Editing a nanobody against a bacterial DUF4286 family protein

The target, a bacterial DUF4286 family protein: MTAYFIVRAEVEPDARDAFDRWYETEHLPDAVAALGAAGASRGWSGVEDNVHVAFYEFADMAAVQRMMASDALKGMIAEFSRHWDGKVTRTRDAVELIQKI

The starting binder, a nanobody (VHH): QVQLQESGGGLVQAGGSLRLSCAASGTTSRIRLMGWYRQAPGKERELVASIVKEYVTEYADSVKGRFTISRDNAKNTVYLQMNSLKPEDTAVYYCAVLVLDTRRGLAGYRYWGQGTQVTVSS

Structure prediction before any mutation:
């Protein structure tokens, strides 16, 4: 079953425009390439101000778990922190799709 | 179109060092990942090392601590420094790049070099 690695980011208002541009042009494509995702999507929360969510698609939960243990993820996290430390707070989740209608 | 030119392979004694280089030319915008794969006789091609940006790296367990990948983004060139070489490292080494343009949902495409032989003698 398809699984997702999900990254939720609380972005300080003053950083939002730069974060949005950087994610679009640099981070999302770099992360897909580095993490071996089958695809990715991202958006801004409609209910929480300045909350960004990215979804990275994988073939199954085992693939997500291998990626989460990888040096590539550690490297992407470090790269993110170099740009946004003090301006963005993140949480992560891994979700297996078990129903789609 | 991306063209890849590999160099730096050859014959070396066990314990020795080699440095592989791969220059990408052509339409090199949107290269996101550069890397090295290898294929020994009778074996499947395996990842050796990959790099995104100048510092997001991945290595095969068998080469960690001995091999270092790096890239020069201005020259679109990726390097593999191979130290403490072992006979088990004998293989054809292939440069690969992954091109991604996700602004319009375009699919990724991987380009391969022709391969360079690395032979490590006892």
């Amino acid at each position: 079953m398809t699984a997702y690695f999900i990254v939720r980011a609380e972005v300080e208002p003053d950083a939002r425009d730069a974060f949005d541009r950087w994610y679009e042009t640099e981070h999302l494509p770099d992360a897909v390439a580095a993490l071996g995702a089958a695809g990715a999507s991202r958006g801004w929360s409609g209910v929480e101000d300045n909350v960004h969510v990215a979804f990275y698609e994988f073939a199954d939960m085992a693939a997500v778990q291998r990626m989460m243990a990888s040096d590539a993820l550690k490297g992407m996290i470090a790269e993110f922190s170099r740009h946004w430390d003090g301006k963005v707070t993140r949480t992560r989740d891994a979700v297996e799709l078990i129903q789609k209608i | 179109q991306v063209q890849l030119q590999e160099s730096g392979g050859g014959l070396v004694q066990a314990g020795g060092s080699l440095r592989l280089s791969c220059a990408a030319s052509g339409t090199t915008s949107r290269i996101r990942l550069m890397g090295w794969y290898r294929q020994a006789p009778g074996k499947e091609r395996e990842l050796v090392a990959s790099i995104v940006k100048e510092y997001v790296t991945e290595y095969a367990d068998s080469v960690k601590g001995r091999f270092t990948i790096s890239r020069d983004n201005a020259k679109n060139t990726v390097y593999l420094q191979m130290n403490s070489l072992k006979p088990e490292d004998t293989a054809v080494y292939y440069c690969a790049v992954l091109v991604l343009d996700t602004r319009r949902g375009l699919a990724g495409y991987r380009y391969w070099g022709q391969g360079t032989q690395v032979t490590v003698s006892s």

The site is largely helical. On one stretch, target P29, V32, A33 and A34 form a nonpolar patch that meets binder L33, V52, L98 and L100, while acidic target E26 and D30 face binder R32 and K53. On another, target A72, G75 and M76 receive binder V56, with binder Y55, E58 and K64 making polar contacts nearby. Numbering runs sequentially along each chain and follows no antibody scheme.

All structures and binding outcomes here are a model's predictions, with nothing measured. Each step edits the reference, meaning the best design so far.

Step 1 makes the binder edits R32N, Y55T and T102R, and comes out far behind in the prediction. In the reference, R32 of CDR1 forms a salt bridge with target D30 and hydrogen-bonds to the backbone of target T25, while Y55 of CDR2 lies against target E79 and R82. Shorter side chains may fail to reach these partners, but the variant cannot be placed reliably on the target.

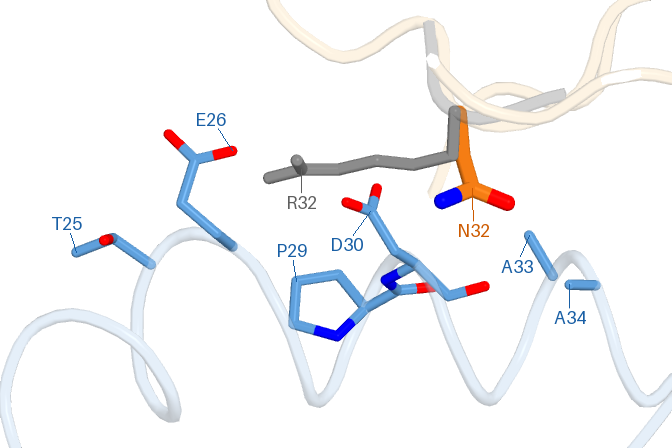
R32N laid onto the reference pose near target T25, P29 and D30, with the old side chain gray, the new one orange and target residues blue. Only one of the repeated predictions is pictured each time, with dashes for its possible hydrogen bonds; only those that persist from model to model count as bonds in the text.

Step 2, with T57S, L100T and R103I, is computed to be strongly unfavorable. Binder T57 and R103 only graze the target, whereas L100 of CDR3 covers target V32 and A33. A small, polar threonine plausibly suits that patch less well, although there is no dependable structure to confirm it.

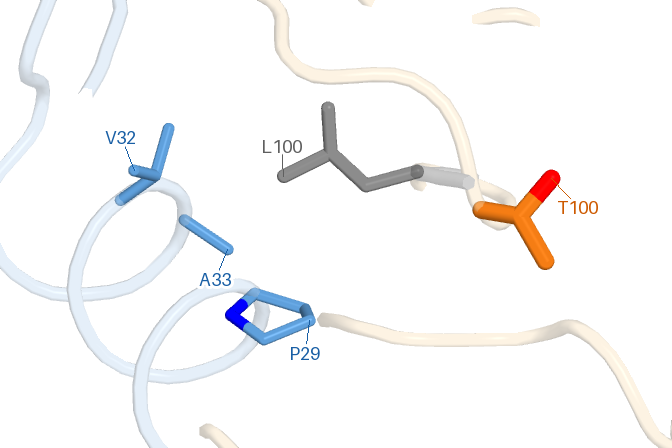
L100T beside target P29, V32 and A33.

Step 3 combines R32F, K53H and T57Y, and falls far behind in the prediction. Binder R32 and K53 both pair with target D30, and K53 also with target E26. The variant's placement is uncertain, but replacing two positive charges with largely neutral rings would be expected to leave those acids without partners.

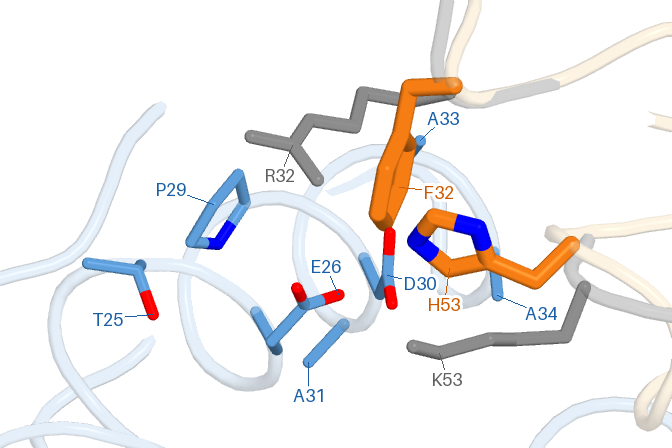
R32F and K53H laid onto the reference pose near target E26 and D30.

In step 4, K53N and V56Q are computed to be highly unfavorable. The first removes the charge facing target E26 and D30, and the second puts a polar amide where valine rests on target A72, G75 and M76. Either could be costly, and the model finds no convincing pose for the pair.

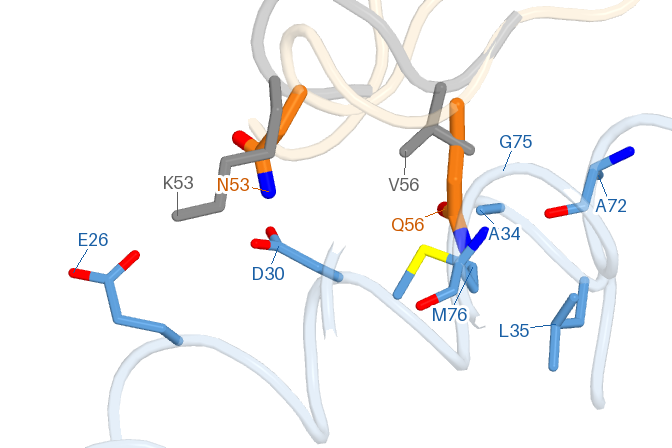
V56Q and K53N laid onto the reference pose near target E26, D30, A72, G75 and M76.

Step 5 tries V52T, V56I and T57I in CDR2, and the prediction puts it far behind. Binder V52 sits against target D30, A33 and A34, so threonine would bring a hydroxyl toward two alanines. That is one possible cause, but with three edits and no trustworthy pose, none can be singled out.

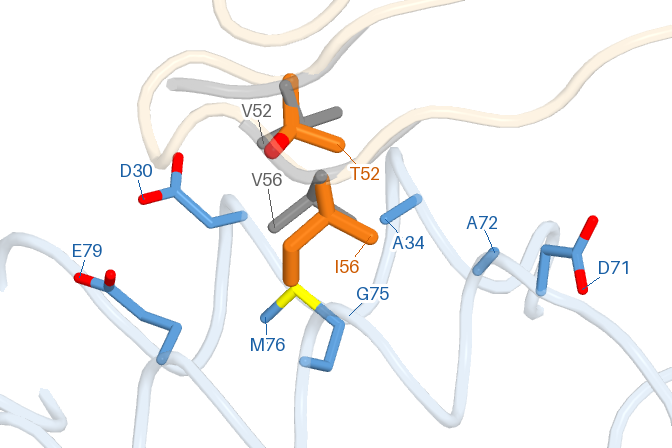
V56I and V52T laid onto the reference pose near target D30, A34, A72 and M76.

Step 6 pairs Y55H with V99I and comes out ahead in the prediction. Binder Y55 hydrogen-bonds to target E79 and leans on E79 and R82, while the smaller histidine only brushes target R82. Binder position 99 has no lasting contact before or after, so the contacts do not explain the gain. Both edits enter the reference.

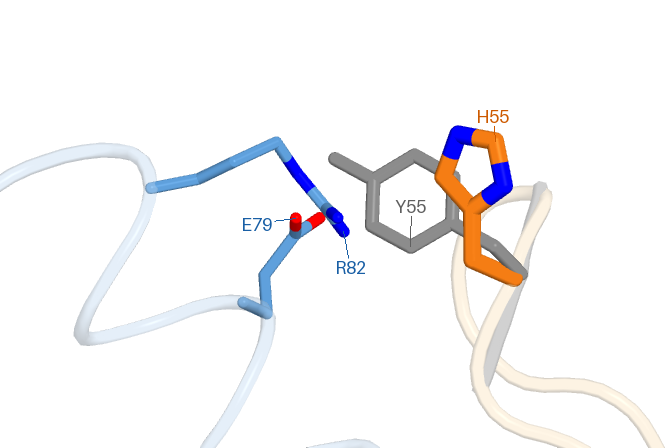
Y55H beside target E79 and R82.

Step 7 introduces K53V, E58K and L100Y, which are computed to be very unfavorable. In the reference, binder K53 pairs with target E26 and D30, binder E58 hydrogen-bonds to the backbone of target D71 and A72, and binder L100 covers target P29, V32 and A33. No reliable pose emerges, perhaps because charge or bulk changes in three parts of the interface at once.

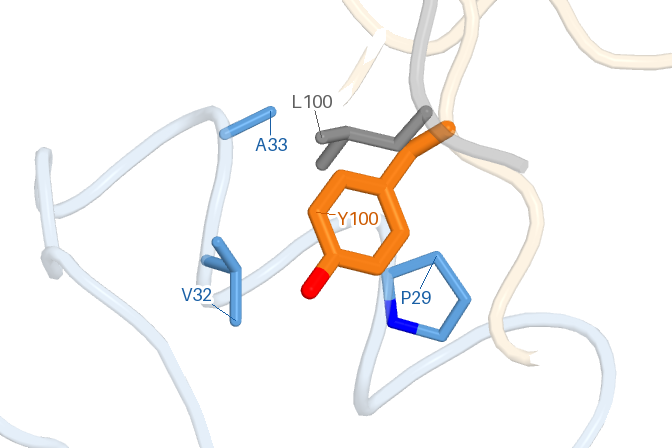
L100Y beside target P29, V32 and A33.

Step 8 brings V56I, L100I and A107K, a set computed to be favorable. Binder I56 keeps valine's contacts with target A72, G75 and M76, and its extra carbon may fill that surface better. Binder I100 retains target P29 but lets go of V32 and A33, and binder position 107 still makes no steady contact. Elsewhere, target E79 gains a salt bridge from binder K53 and a hydrogen bond from binder H55, while binder L106 trades target G39 for L28.

No edit is isolated, and all three are carried forward. V56I also appears in step 5, a reminder that a losing combination does not condemn each of its parts.

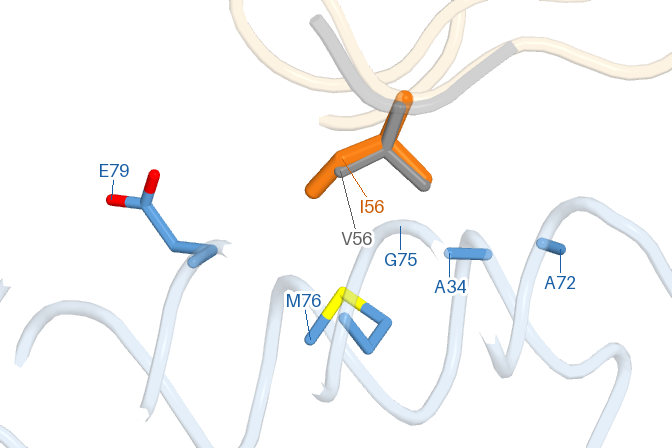
V56I beside target A72, G75, M76 and E79.

With I56F and T102S, step 9 lands far behind in the prediction. The phenylalanine touches target G75, M76 and E79 but leaves A72, and the serine adds a hydrogen bond to the backbone of target E24. Meanwhile, binder H55 loses its bond to target E79, and binder K64 its salt bridge to target D71. The ring may be too bulky to fit without disturbing its neighbors.

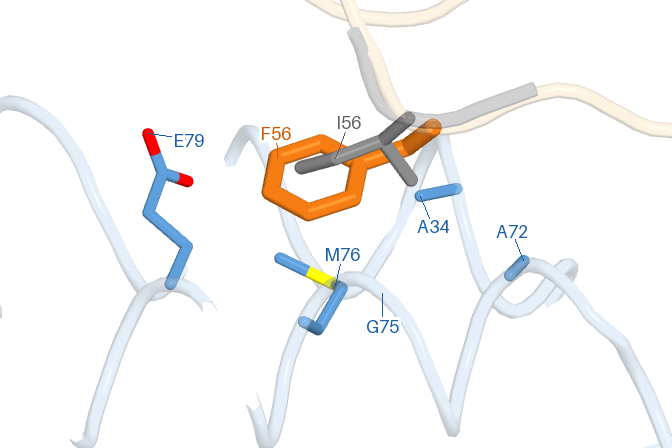
I56F beside target A72, G75, M76 and E79.

Step 10 makes L33I, V52M and I56L, and is computed to be strongly unfavorable. In the reference, binder L33 and V52 share target A33, and binder I56 sits over target G75. The variant has no well-defined pose even though every replacement is nonpolar, which suggests that shape matters as well as hydrophobicity.

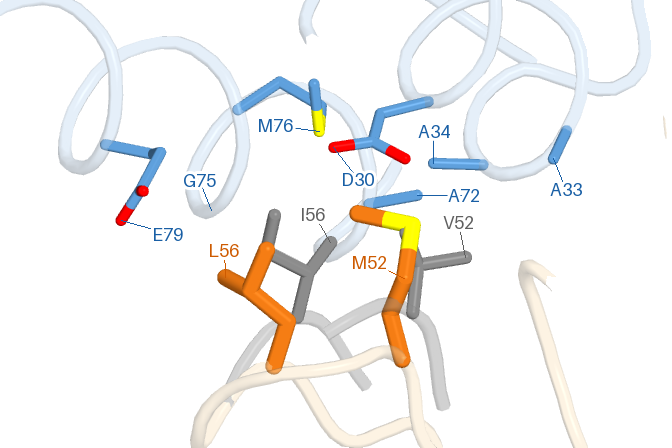
V52M and I56L near target A33, A34, G75 and M76.

For step 11, R32S, I56K and T102I come out far behind in the prediction. Serine cannot reproduce arginine's salt bridge to target D30, and lysine would bring a charge onto the nonpolar surface of target A72, G75 and M76. Both explanations rest on the old contacts, since the new arrangement is unresolved.

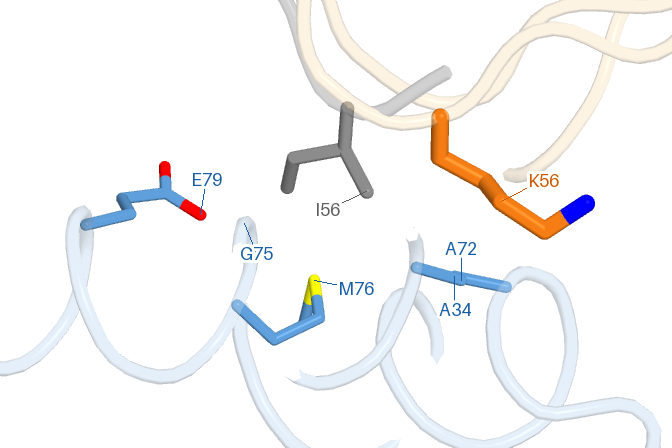
I56K beside target A72, G75, M76 and E79.

Step 12 tries V52Y, I56F and T57S, and the computed result is highly unfavorable. Binder V52 and I56 lie against target alanines and a glycine, where the helix backbone is close to the surface. Aromatic rings there might hold the two proteins apart, though the model offers no firm placement.

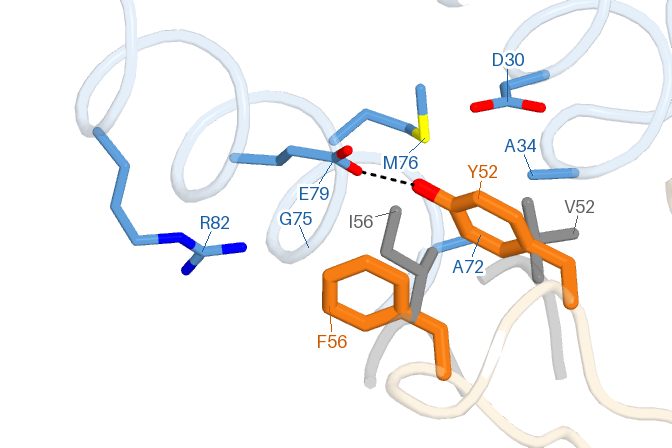
V52Y and I56F near target D30, A34, G75 and M76.

In step 13, K53I, H55P and T102V leave the design far behind in the prediction. Binder K53 bridges target D30 and E79, whereas isoleucine holds no steady contact. Proline touches target G75 but gives up histidine's hydrogen bonds to target E79 and R82. Binder position 102 stays on target P29, so the lost polar contacts are the likelier cause.

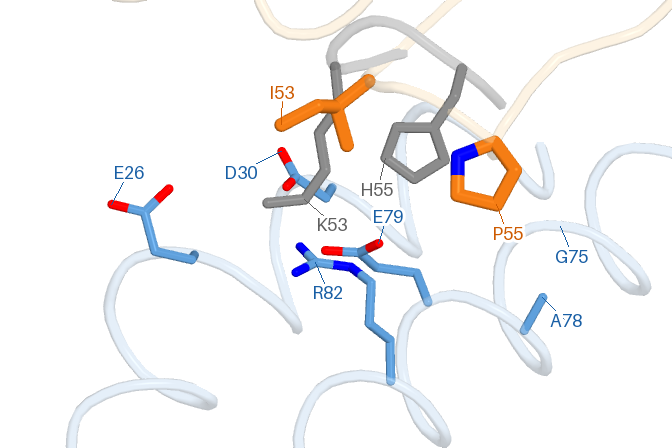
K53I and H55P near target D30, G75, E79 and R82.

Step 14 combines L33G, E58S and T102V, and is computed to be very unfavorable. Glycine scarcely reaches target A33, which leucine covers, and serine loses glutamate's hydrogen bonds to the backbone of target D71 and A72. Binder E58 lies near the like charge of target D71, but any relief from that repulsion seems too small to offset the losses.

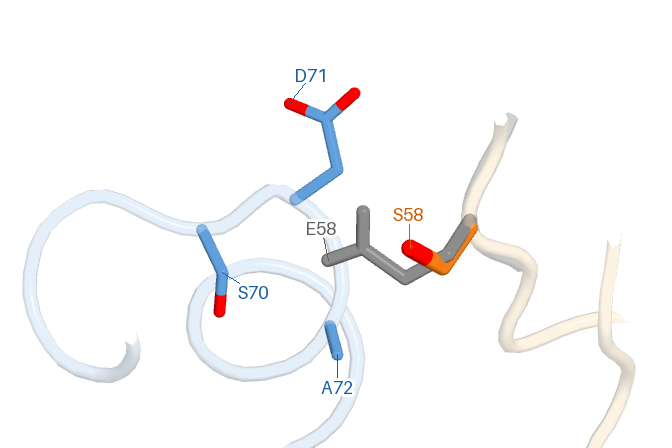
E58S beside target S70, D71 and A72.

Step 15, with R32L and E58D, comes out far behind in the prediction. Leucine still rests on target P29 and A33 but loses the bonds to target T25 and D30, which binder R30 takes over without rescuing the design. Aspartate, one carbon shorter than glutamate, only grazes target A72. Keeping the charge at binder position 58 thus appears insufficient to keep its backbone hydrogen bonds.

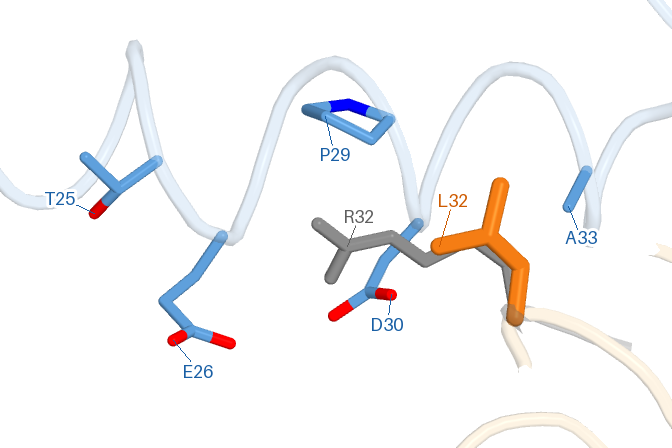
R32L beside target T25, P29, D30 and A33.

Step 16 introduces V52I, I56Y and E58Y, together computed to be strongly unfavorable. All three add bulk, the first against target D30, A33 and A34 and the others around target A72, and E58Y also removes the carboxylate that engages the target backbone. Crowding is plausible, but no reliable pose is available to show it.

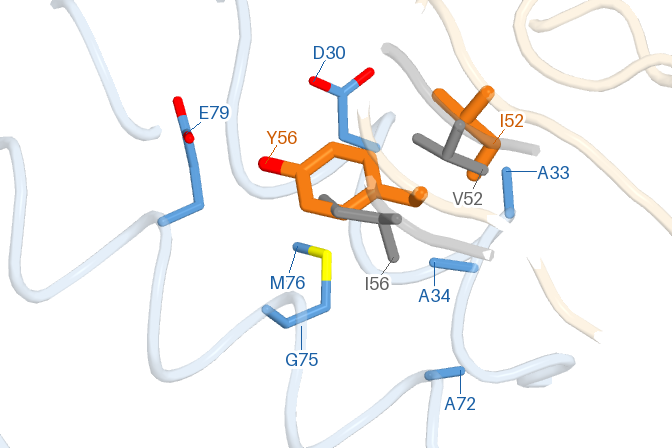
I56Y and V52I near target A33, A34, A72 and G75.

Step 17 makes T102V, L106I and Y109I in CDR3, and comes out ahead in the prediction. Valine keeps threonine's contact with target P29 and may suit that nonpolar ring better. Binder I106 gives up leucine's contacts with target L28, P29 and A40, and binder position 109 has no steady contact either way. Elsewhere, binder R30 gains a salt bridge with target E26, and binder I100 reaches target V32, so the loops may settle differently.

The credit cannot be divided, and all three edits are kept. Since T102V is tolerated here, the losses in steps 13 and 14 more likely arise from its companions.

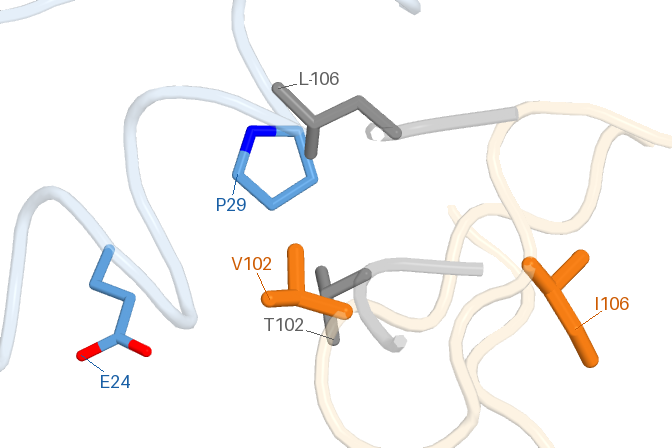
L106I and T102V near target E24 and P29, with the previous binder laid onto the new pose.

The best design carries Y55H, V56I, V99I, L100I, T102V, L106I, A107K and Y109I, and comes out far ahead of the starting nanobody in the prediction, with a confidently modelled interface.

Its sequence: QVQLQESGGGLVQAGGSLRLSCAASGTTSRIRLMGWYRQAPGKERELVASIVKEHITEYADSVKGRFTISRDNAKNTVYLQMNSLKPEDTAVYYCAVLIIDVRRGIKGIRYWGQGTQVTVSS

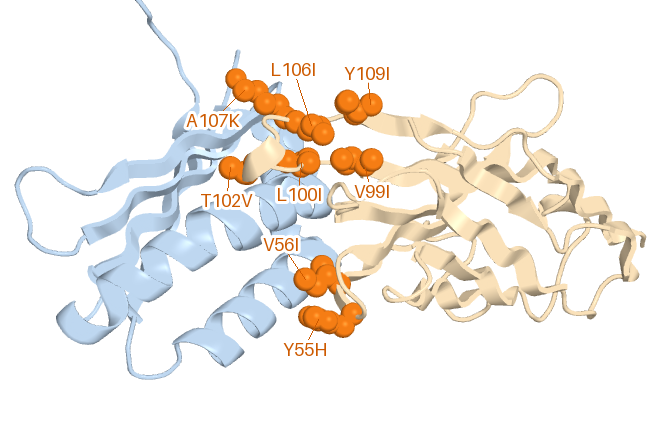
The whole final complex, with the target pale blue, the binder pale orange and side chains that differ from the start as orange spheres.

Against this target, the predictions favor long, positive side chains facing the acids. Binder R32 pairs with target E26 and D30, binder K53 spans target D30 and E79, and binder R30 and K64 meet target E26 and D71, respectively. They also favor keeping glutamate at binder position 58, where it reaches target S70 and the backbone of D71 and A72, and a hydrogen-bonding residue such as histidine at binder position 55, beside target E79 and R82.

On the nonpolar patches, the predictions favor aliphatic side chains of modest size. Binder V52, L33 and L98 gather around target A33, binder I56 covers target A72, G75 and M76, and binder I100 and V102 rest on target P29. Because the edits come in groups, each preference is an inference. With that caution, the predictions argue against removing the positive charge at binder position 32 or 53, shortening position 33 or 58, replacing valine at 52, or putting an aromatic, polar or charged side chain at 56.